Interviewer: A proline sits within a strand at this site on a PAAR domain-containing protein from Burkholderia, and the binder is a nanobody.

The target sequence is: MTRSLIVLGNTSTHGGAVQTATTGLMVNGIPVAGHGDILQCPMHGPVALQASGSGMQSNGKAPIRDGDTAACGATLIASRSRVTWAG

The starting nanobody is: QVQLQESGGGLVQAGGSLRLSCAASGSTFNIYYMGWYRQAPGKEREFVAGIVGFTITDYADSVKGRFTISRDNDTVYLQMNSLKPEDTAVYYCAALKLRGGSYRNQKTYWGQGTQVTVSS

A model of the two together, with the target as the first chain:
């Protein structure tokens, strides 16, 4: 199970952004989201995230990984190779 | 079934303060998250402040240091200080309720909104 971790600001298949990231872990200086952290979904409002795995935890929270789903049906998307986008 | 009622909006001069309240009623057991959102004319609704449980708070960058969210039981508050004309919007309360102790079983509720107008 080698999936990238979801960090603050990552988006989903519904759009929006991960708003809280409370695991205490960092990837490239960006906080990693965990079980119970909030996705702000433009279609469904705030939803709590559920980690798919039961392994590693930090601060009592399992990290959210690329491909995990929110209750609204959104799939979380980790940032990849195209780090810059027109902005 | 949860109903949310916002109050405390109004007209205020720039630099002034307002305190918004949002009371949840109905089946309010297991409200996990409460938050404030706002929508200005011609713009999309945006996150302002949120509280997970009673202690974990987060804020939009544009309001950090000026706004404070707090929660007492099933009522959430937004203390808004140093208000700017750019804060003019309808402010909505949202609540996220968990069912059965699982994040897979959750429902989001919205209030009707309260107008905040900041004049220069």
């Amino acid at each position: 199970m080698t999936r990238s971790l979801i960090v603050l600001g990552n988006t989903s298949t519904h759009g929006g952004a991960v708003q809280t990231a409370t695991t205490g872990l960092m990837v490239n200086g960006i906080p990693v989201a965990g079980h119970g952290d909030i996705l702000q979904c433009p279609m469904h409002g705030p939803v709590a995230l559920q980690a798919s795995g039961s392994g590693m935890q930090s601060n009592g929270k399992a990290p959210i990984r690329d491909g995990d789903t929110a209750a609204c049906g959104a799939t979380l998307i980790a940032s990849r190779s195209r780090v810059t986008w027109a902005g | 079934q949860v109903q949310l009622q916002e109050s405390g909006g109004g007209l205020v001069q720039a630099g002034g303060s307002l305190r918004l309240s949002c009371a949840a009623s109905g089946s309010t057991f297991n409200i996990y998250y409460m938050g404030w959102y706002r929508q200005a004319p011609g713009k999309e609704r945006e996150f302002v402040a949120g509280i997970v449980g009673f202690t974990i708070t987060d804020y939009a960058d544009s309001v950090k240091g000026r706004f404070t969210i707090s929660r007492d039981n099933d009522t959430v508050y937004l203390q808004m200080n140093s208000l700017k004309p750019e804060d003019t919007a309808v402010y909505y309360c949202a609540a996220l309720k968990l069912r059965g102790g699982s994040y897979r079983n959750q429902k989001t509720y919205w209030g009707q909104g309260t107008q905040v107008t900041v004049s220069s």

How do they meet?

Designer: That proline, Pro46, touches the binder's Tyr33, Tyr37, Ala94, Thr108 and Trp110. The binder's CDR3 loop continues along the target's Val47 and Ala48, while CDR2 lies by Gln19, Thr22 and Ile38. Numbering is sequential along each chain, with no antibody scheme. All structures and judgments about binding here come from computation, not experiment.

Interviewer: With the starting design as the reference, what do Tyr32Phe and Tyr33Leu in CDR1 do?

Designer: They are predicted to diminish binding sharply, and the variant has no reliable pose. Tyr32 hydrogen-bonds to the backbone of the target's Gly36, and Tyr33 to its Gln40. Neither replacement has a hydroxyl, which may matter, though their effects cannot be separated.

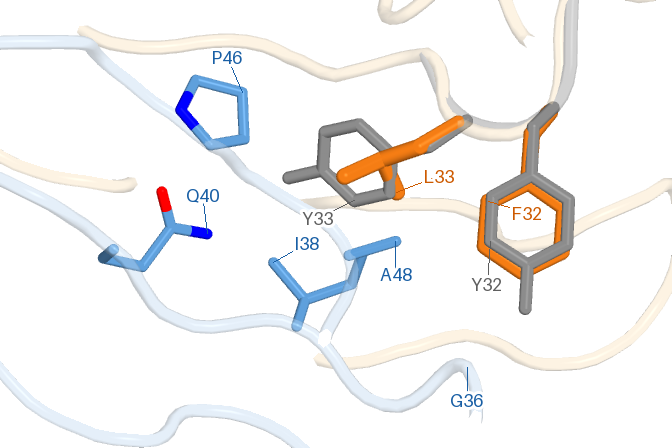
Tyr32Phe and Tyr33Leu overlaid on the earlier pose near Gly36, Gln40 and Pro46, with old side chains gray, new ones orange and target residues blue. Each close-up shows one of several predicted models, with close polar atoms joined by dashes; only those that persist from model to model count as bonds in the text.

Interviewer: And Phe54Gln in CDR2 with Leu96Ile in CDR3?

Designer: This variant ranks better and becomes the reference. Position 54 has no lasting target contact either way. Ile96 keeps leucine's contacts with the target's Val47 and Ala48 and adds Pro46, so its earlier branch may suit this nonpolar stretch. Elsewhere, the binder's Asp58 reaches Thr20 and Tyr103 reaches Leu49, while Tyr33 loses its bond to Gln40. Neither substitution earns the credit alone.

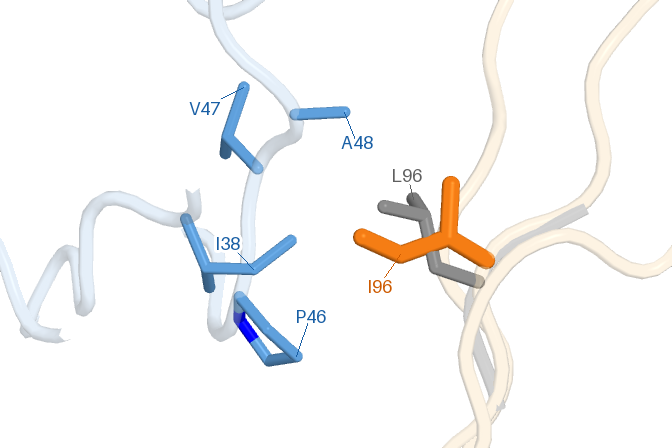
Leu96Ile beside the target's Pro46, Val47 and Ala48.

Interviewer: What about Tyr32Asn and Ile56Asp?

Designer: The modelled interface deteriorates badly, leaving no trustworthy pose. Asparagine may be too short to replace Tyr32 against the target's Gly36 and Ala48. In CDR2, Ile56 only grazes the target's Lys61, and the nearby opposite charge of aspartate does not rescue the pair.

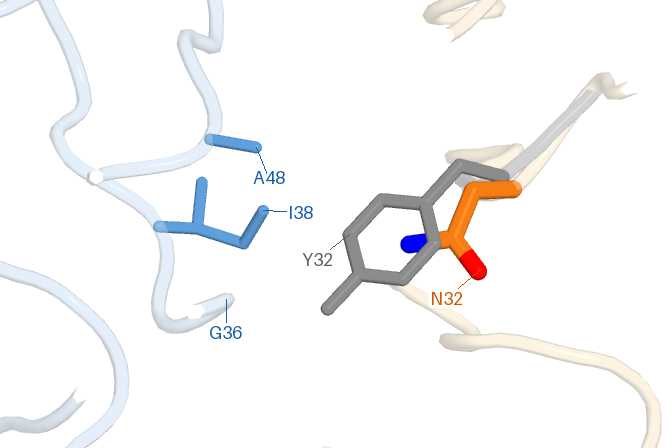
Tyr32Asn overlaid on the earlier pose near the target's Gly36, Ile38 and Ala48.

Interviewer: Suppose CDR3 takes Ile96Pro and Tyr103Val.

Designer: That is a far poorer predicted binder, with no dependable placement. Ile96 covers the target's Pro46 to Ala48, while Tyr103 touches His35, Gly36 and Ala48 to Gln50. Proline could distort the loop, and valine offers less surface, but this pair cannot tell us which matters.

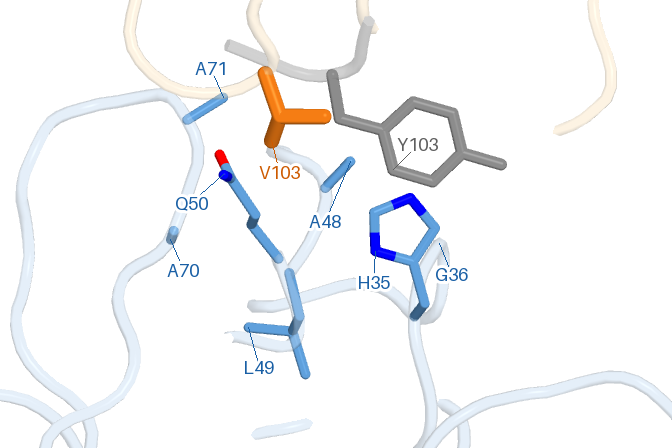
Tyr103Val near the target's His35, Gly36, Ala48 and Gln50.

Interviewer: How do Tyr33His and Thr108Trp fare?

Designer: They rank much worse, and the pose is unresolved. Tyr33 rests on the target's Ile38 and Pro46. Thr108, in CDR3, both touches that proline and hydrogen-bonds to its backbone. Tryptophan might crowd this spot, while histidine offers a smaller, more polar ring at 33.

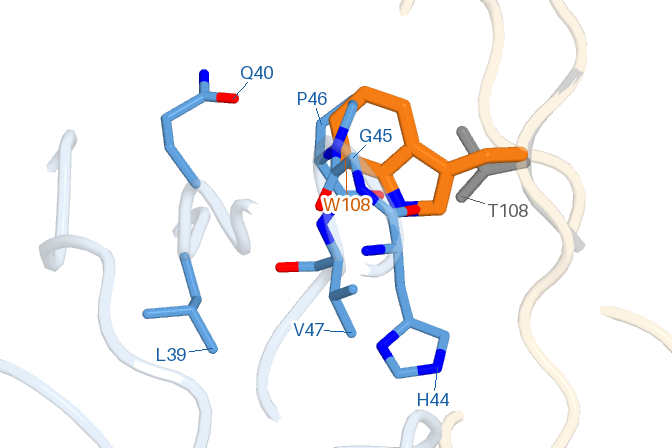
Thr108Trp overlaid on the earlier pose by the target's Gly45, Pro46 and Val47.

Interviewer: What does Gln106Ile do alone?

Designer: It is predicted to diminish binding greatly, and no convincing pose emerges. This CDR3 glutamine lies against the target's Val47, Ala48 and Ala71 and hydrogen-bonds to the Ala48 backbone. Isoleucine has no side-chain amide, so the likely lesson is that even a nonpolar patch can need a polar partner for its backbone.

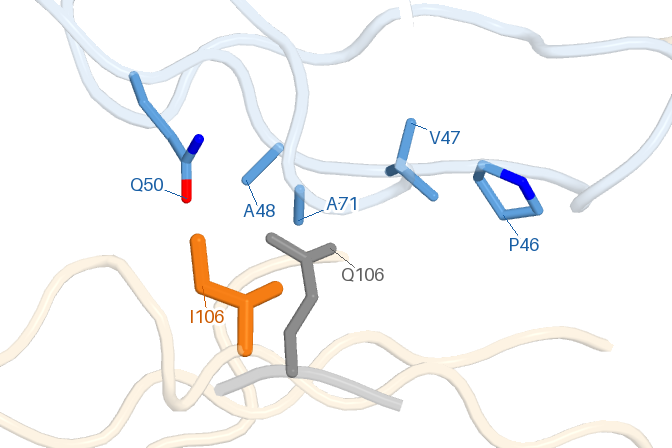
Gln106Ile near the target's Val47, Ala48 and Ala71.

Interviewer: And Tyr32Trp with Tyr103Trp?

Designer: The variant ranks far worse. Trp32 still bonds to the target's Gly36 but loses Ala48. Trp103 gains a hydrogen bond to His35, giving up Leu49 and the bond to Gln50. The binder's Asp58, Ile96 and Gln106 also shed contacts, so the larger rings may disturb the wider fit.

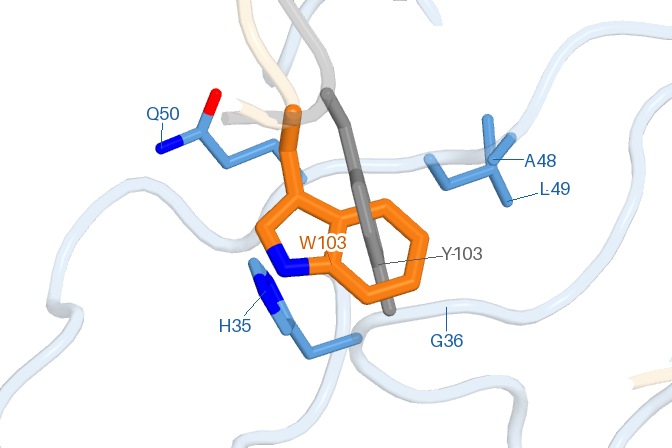
Tyr103Trp beside the target's His35, Ala48, Leu49 and Gln50.

Interviewer: What happens with Ile56Glu and Thr108Asn?

Designer: Here the modelled interface deteriorates severely, with no credible pose. Glutamate puts a charge where Ile56 brushes the target's Lys61. Asparagine can form hydrogen bonds, but perhaps not with the geometry Thr108 offers the target's Pro46. Either could be responsible.

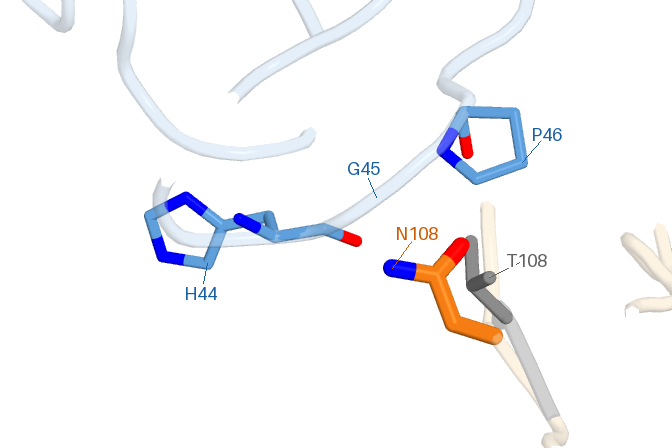
Thr108Asn overlaid on the earlier pose near the target's His44, Gly45 and Pro46.

Interviewer: How about Gly53Asp in CDR2 with Tyr103Val?

Designer: This is a better predicted binder and the new reference. Position 53 makes no sustained contact before or after. Val103 keeps the target's His35, Ala48 and Gln50, and the binder's neighbouring Arg104 now touches and hydrogen-bonds to Gln50, though Ile96 loses Ala48 and Gln106 loses Val47. The credit is shared, but valine is evidently tolerated, casting suspicion on Pro96 in the earlier pair.

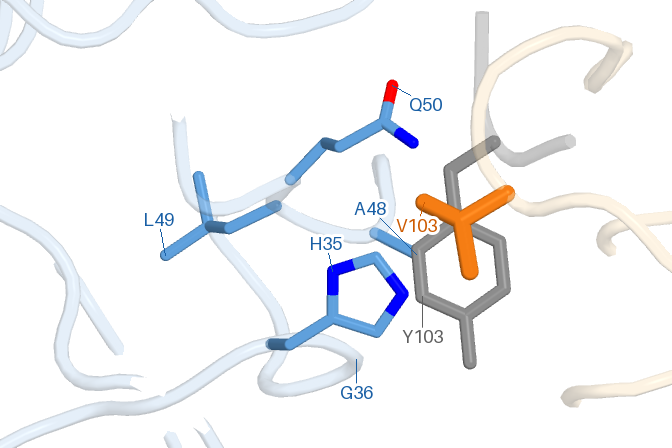
Tyr103Val near the target's His35, Ala48 and Gln50.

Interviewer: What of Ile56Thr by itself?

Designer: It ranks worse. Ile56 now sits against the target's Thr22, which the smaller threonine hardly reaches, and the binder's Val52 loses Ile38. Reduced nonpolar contact plausibly costs something in this setting.

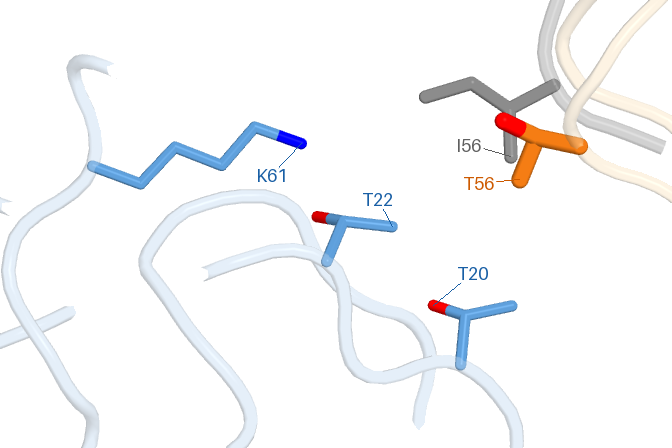
Ile56Thr near the target's Thr20, Thr22 and Lys61.

Interviewer: And Tyr33Arg with Ile96Leu?

Designer: Together they are predicted to diminish binding markedly, leaving the pose uncertain. Leucine at 96 gave a defined interface in the starting design, so I suspect arginine more. It brings a flexible, charged chain to where a ring covers the target's nonpolar Ile38 and Pro46.

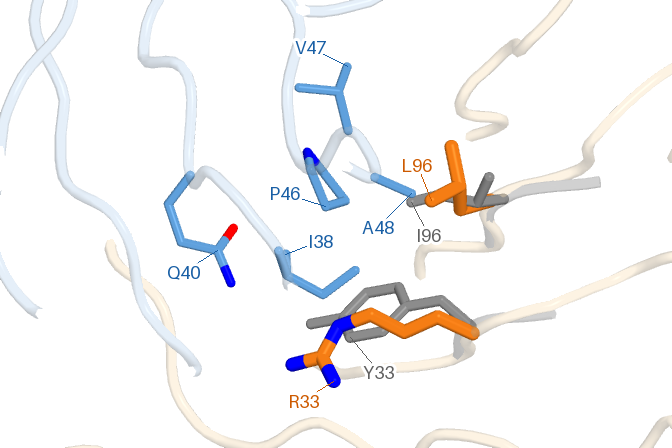
Tyr33Arg and Ile96Leu overlaid on the earlier pose by the target's Ile38, Pro46 and Val47.

Interviewer: What do Tyr33Trp and Val103Trp give?

Designer: A much poorer predicted binder, which finds no settled pose. Bulk increases both over the target's Ile38 and Pro46 and beside His35, Ala48 and Gln50. Crowding is a reasonable guess, but it cannot be pinned on one position.

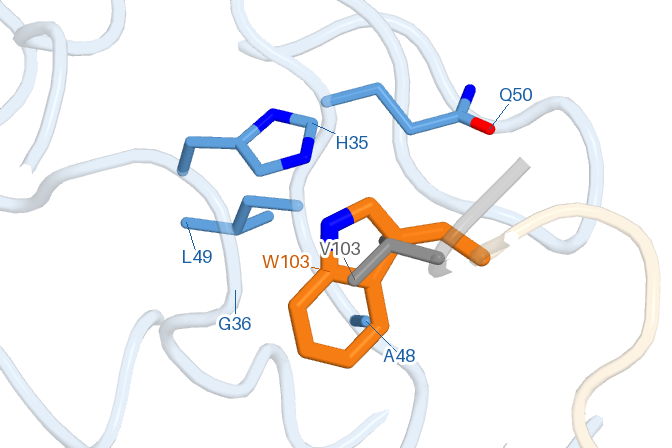
Val103Trp near the target's His35, Ala48 and Gln50.

Interviewer: Where do Tyr33Phe and Ile56Gln land?

Designer: They rank far worse. Phe33 keeps the target's Ile38 but loses Pro46, while Gln56 trades nonpolar contact for hydrogen bonds to Thr22 and Lys61. Such bonds compete with water and may not repay the lost packing, although neither substitution is isolated.

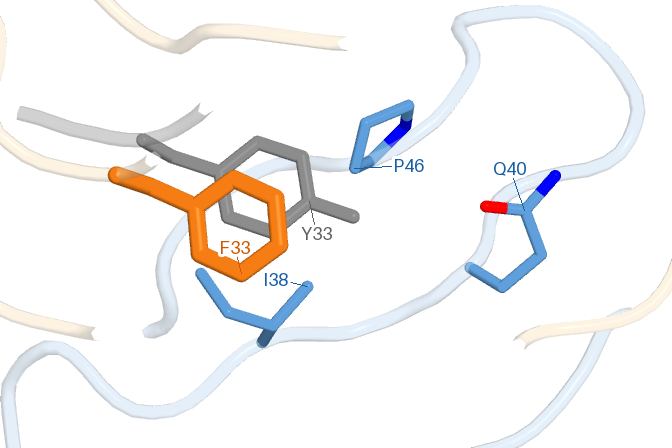
Tyr33Phe beside the target's Ile38, Gln40 and Pro46.

Interviewer: What about Asp58Pro in CDR2?

Designer: It is predicted to boost binding, and this variant becomes the reference. Aspartate's hydrogen bond to the target's Gln19 gives way to proline resting against Gln19 and Thr20. The gain comes despite the binder's Arg104 letting go of Gln50. A compact, uncharged ring may fit this loop surface better, and it may also stiffen the binder's backbone.

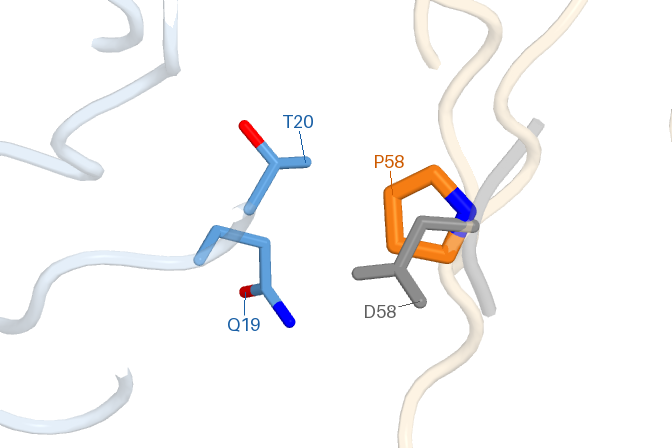
Asp58Pro beside the target's Gln19 and Thr20.

Interviewer: And Phe29Ser in CDR1 with Lys107Gln in CDR3?

Designer: The ranking is essentially unchanged, so the reference stays. Neither position holds a contact with the target before or after, which fits that result.

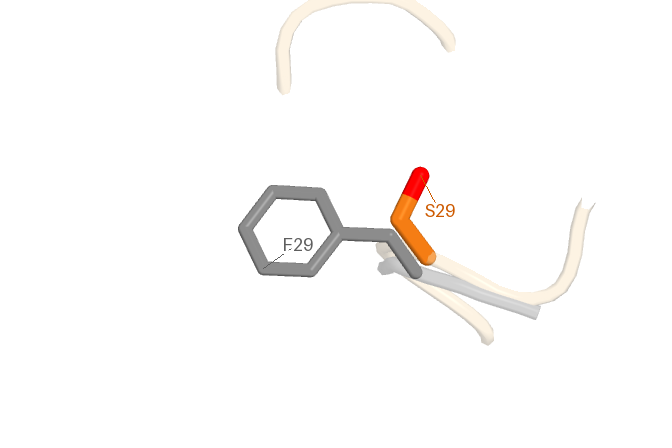
Phe29Ser, with no target residue near enough to be drawn.

Interviewer: What if Phe29Ser comes with Ile56Thr?

Designer: The modelled interface holds about level, and the pair is not kept. Ser29 stays clear of the target, and Thr56 merely skims its Thr20 and Thr22. The contacts do not explain why threonine seems less costly than before.

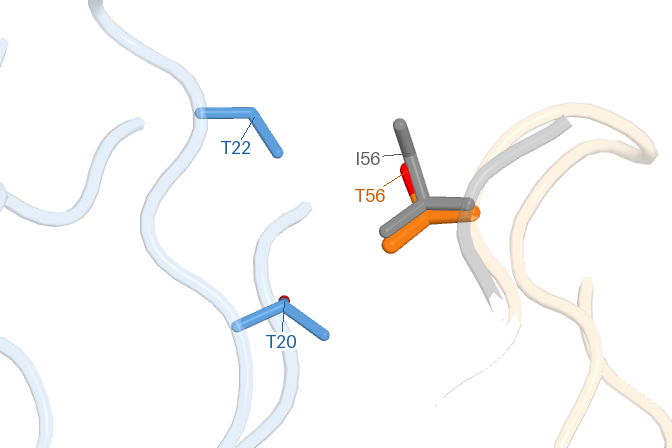
Ile56Thr near the target's Thr20 and Thr22.

Interviewer: And Thr55Gly with Ile56Thr, both in CDR2?

Designer: This variant ranks about the same, leaving the reference in place. Position 55 has no regular contact, and Thr56 meets the target's Thr20 instead of Thr22. The binder's Val52 loses Ile38 while Arg104 regains Gln50, changes that may offset each other.

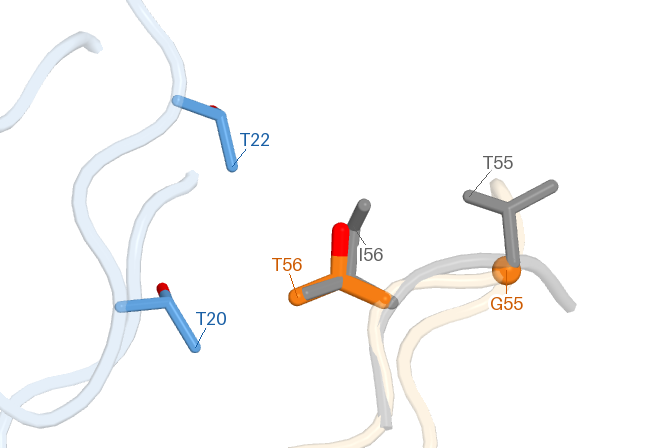
Thr55Gly and Ile56Thr near the target's Thr20 and Thr22.

Interviewer: What comes of Tyr33Gly with Val52Lys?

Designer: The modelled interface deteriorates greatly, and the pose shifts. Glycine forfeits Tyr33's contacts with the target's Ile38 and Pro46, and its bond to Gln40, present again in this reference. In CDR2, Lys52 keeps Ile38 and reaches Thr20, but brings its positive charge near the target's Lys61. The binder's Trp110 leaves Pro46 and Pro58 leaves Thr20, with some new contacts elsewhere. Lost packing and repulsion probably both contribute.

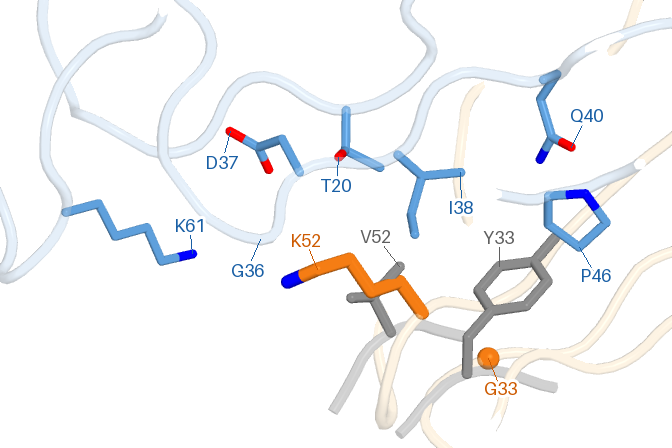
Tyr33Gly and Val52Lys near the target's Ile38, Gln40, Pro46 and Lys61.

Interviewer: Which design is best overall?

Designer: The one carrying Gly53Asp, Phe54Gln, Asp58Pro, Leu96Ile and Tyr103Val. It is a far better predicted binder than the start, with a confidently modelled interface.

Its sequence is: QVQLQESGGGLVQAGGSLRLSCAASGSTFNIYYMGWYRQAPGKEREFVAGIVDQTITPYADSVKGRFTISRDNDTVYLQMNSLKPEDTAVYYCAAIKLRGGSVRNQKTYWGQGTQVTVSS

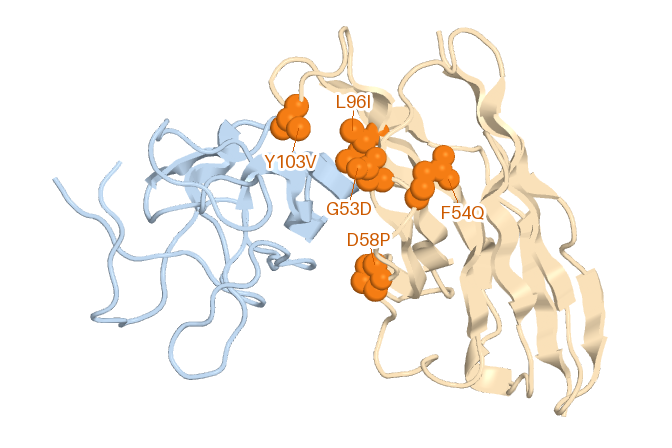
The final complex, with the target pale blue, the binder pale orange and side chains that differ from the start as orange spheres.

Interviewer: So what does this target want from a binder?

Designer: The predictions favor enclosing the target's Pro46 with Tyr33, Ala94, Ile96, Thr108 and the framework's Tyr37 and Trp110. They also favor polar side chains that meet its backbone: Tyr32 at Gly36, Thr108 at Pro46 and Gln106 at Ala48. Only the last of these is tested alone. Both Tyr33 and Tyr37 hydrogen-bond to the target's Gln40, against which the binder's Phe47 also rests.

Toward the edges, compact nonpolar side chains do well: Pro58 on the target's Gln19 and Thr20, Val52 on Ile38, and Val103 by His35 and Ala48, next to where the binder's Arg104 bonds to the Ala51 backbone. Isoleucine suits position 56, though threonine is sometimes tolerated.

The predictions argue against a purely nonpolar replacement like isoleucine at 106. With the caution due to paired substitutions, they also discourage replacing Tyr32, Tyr33 or Thr108, or placing proline at 96, tryptophan at 103, an acid or glutamine at 56, or a positive charge at 52 near the target's Lys61.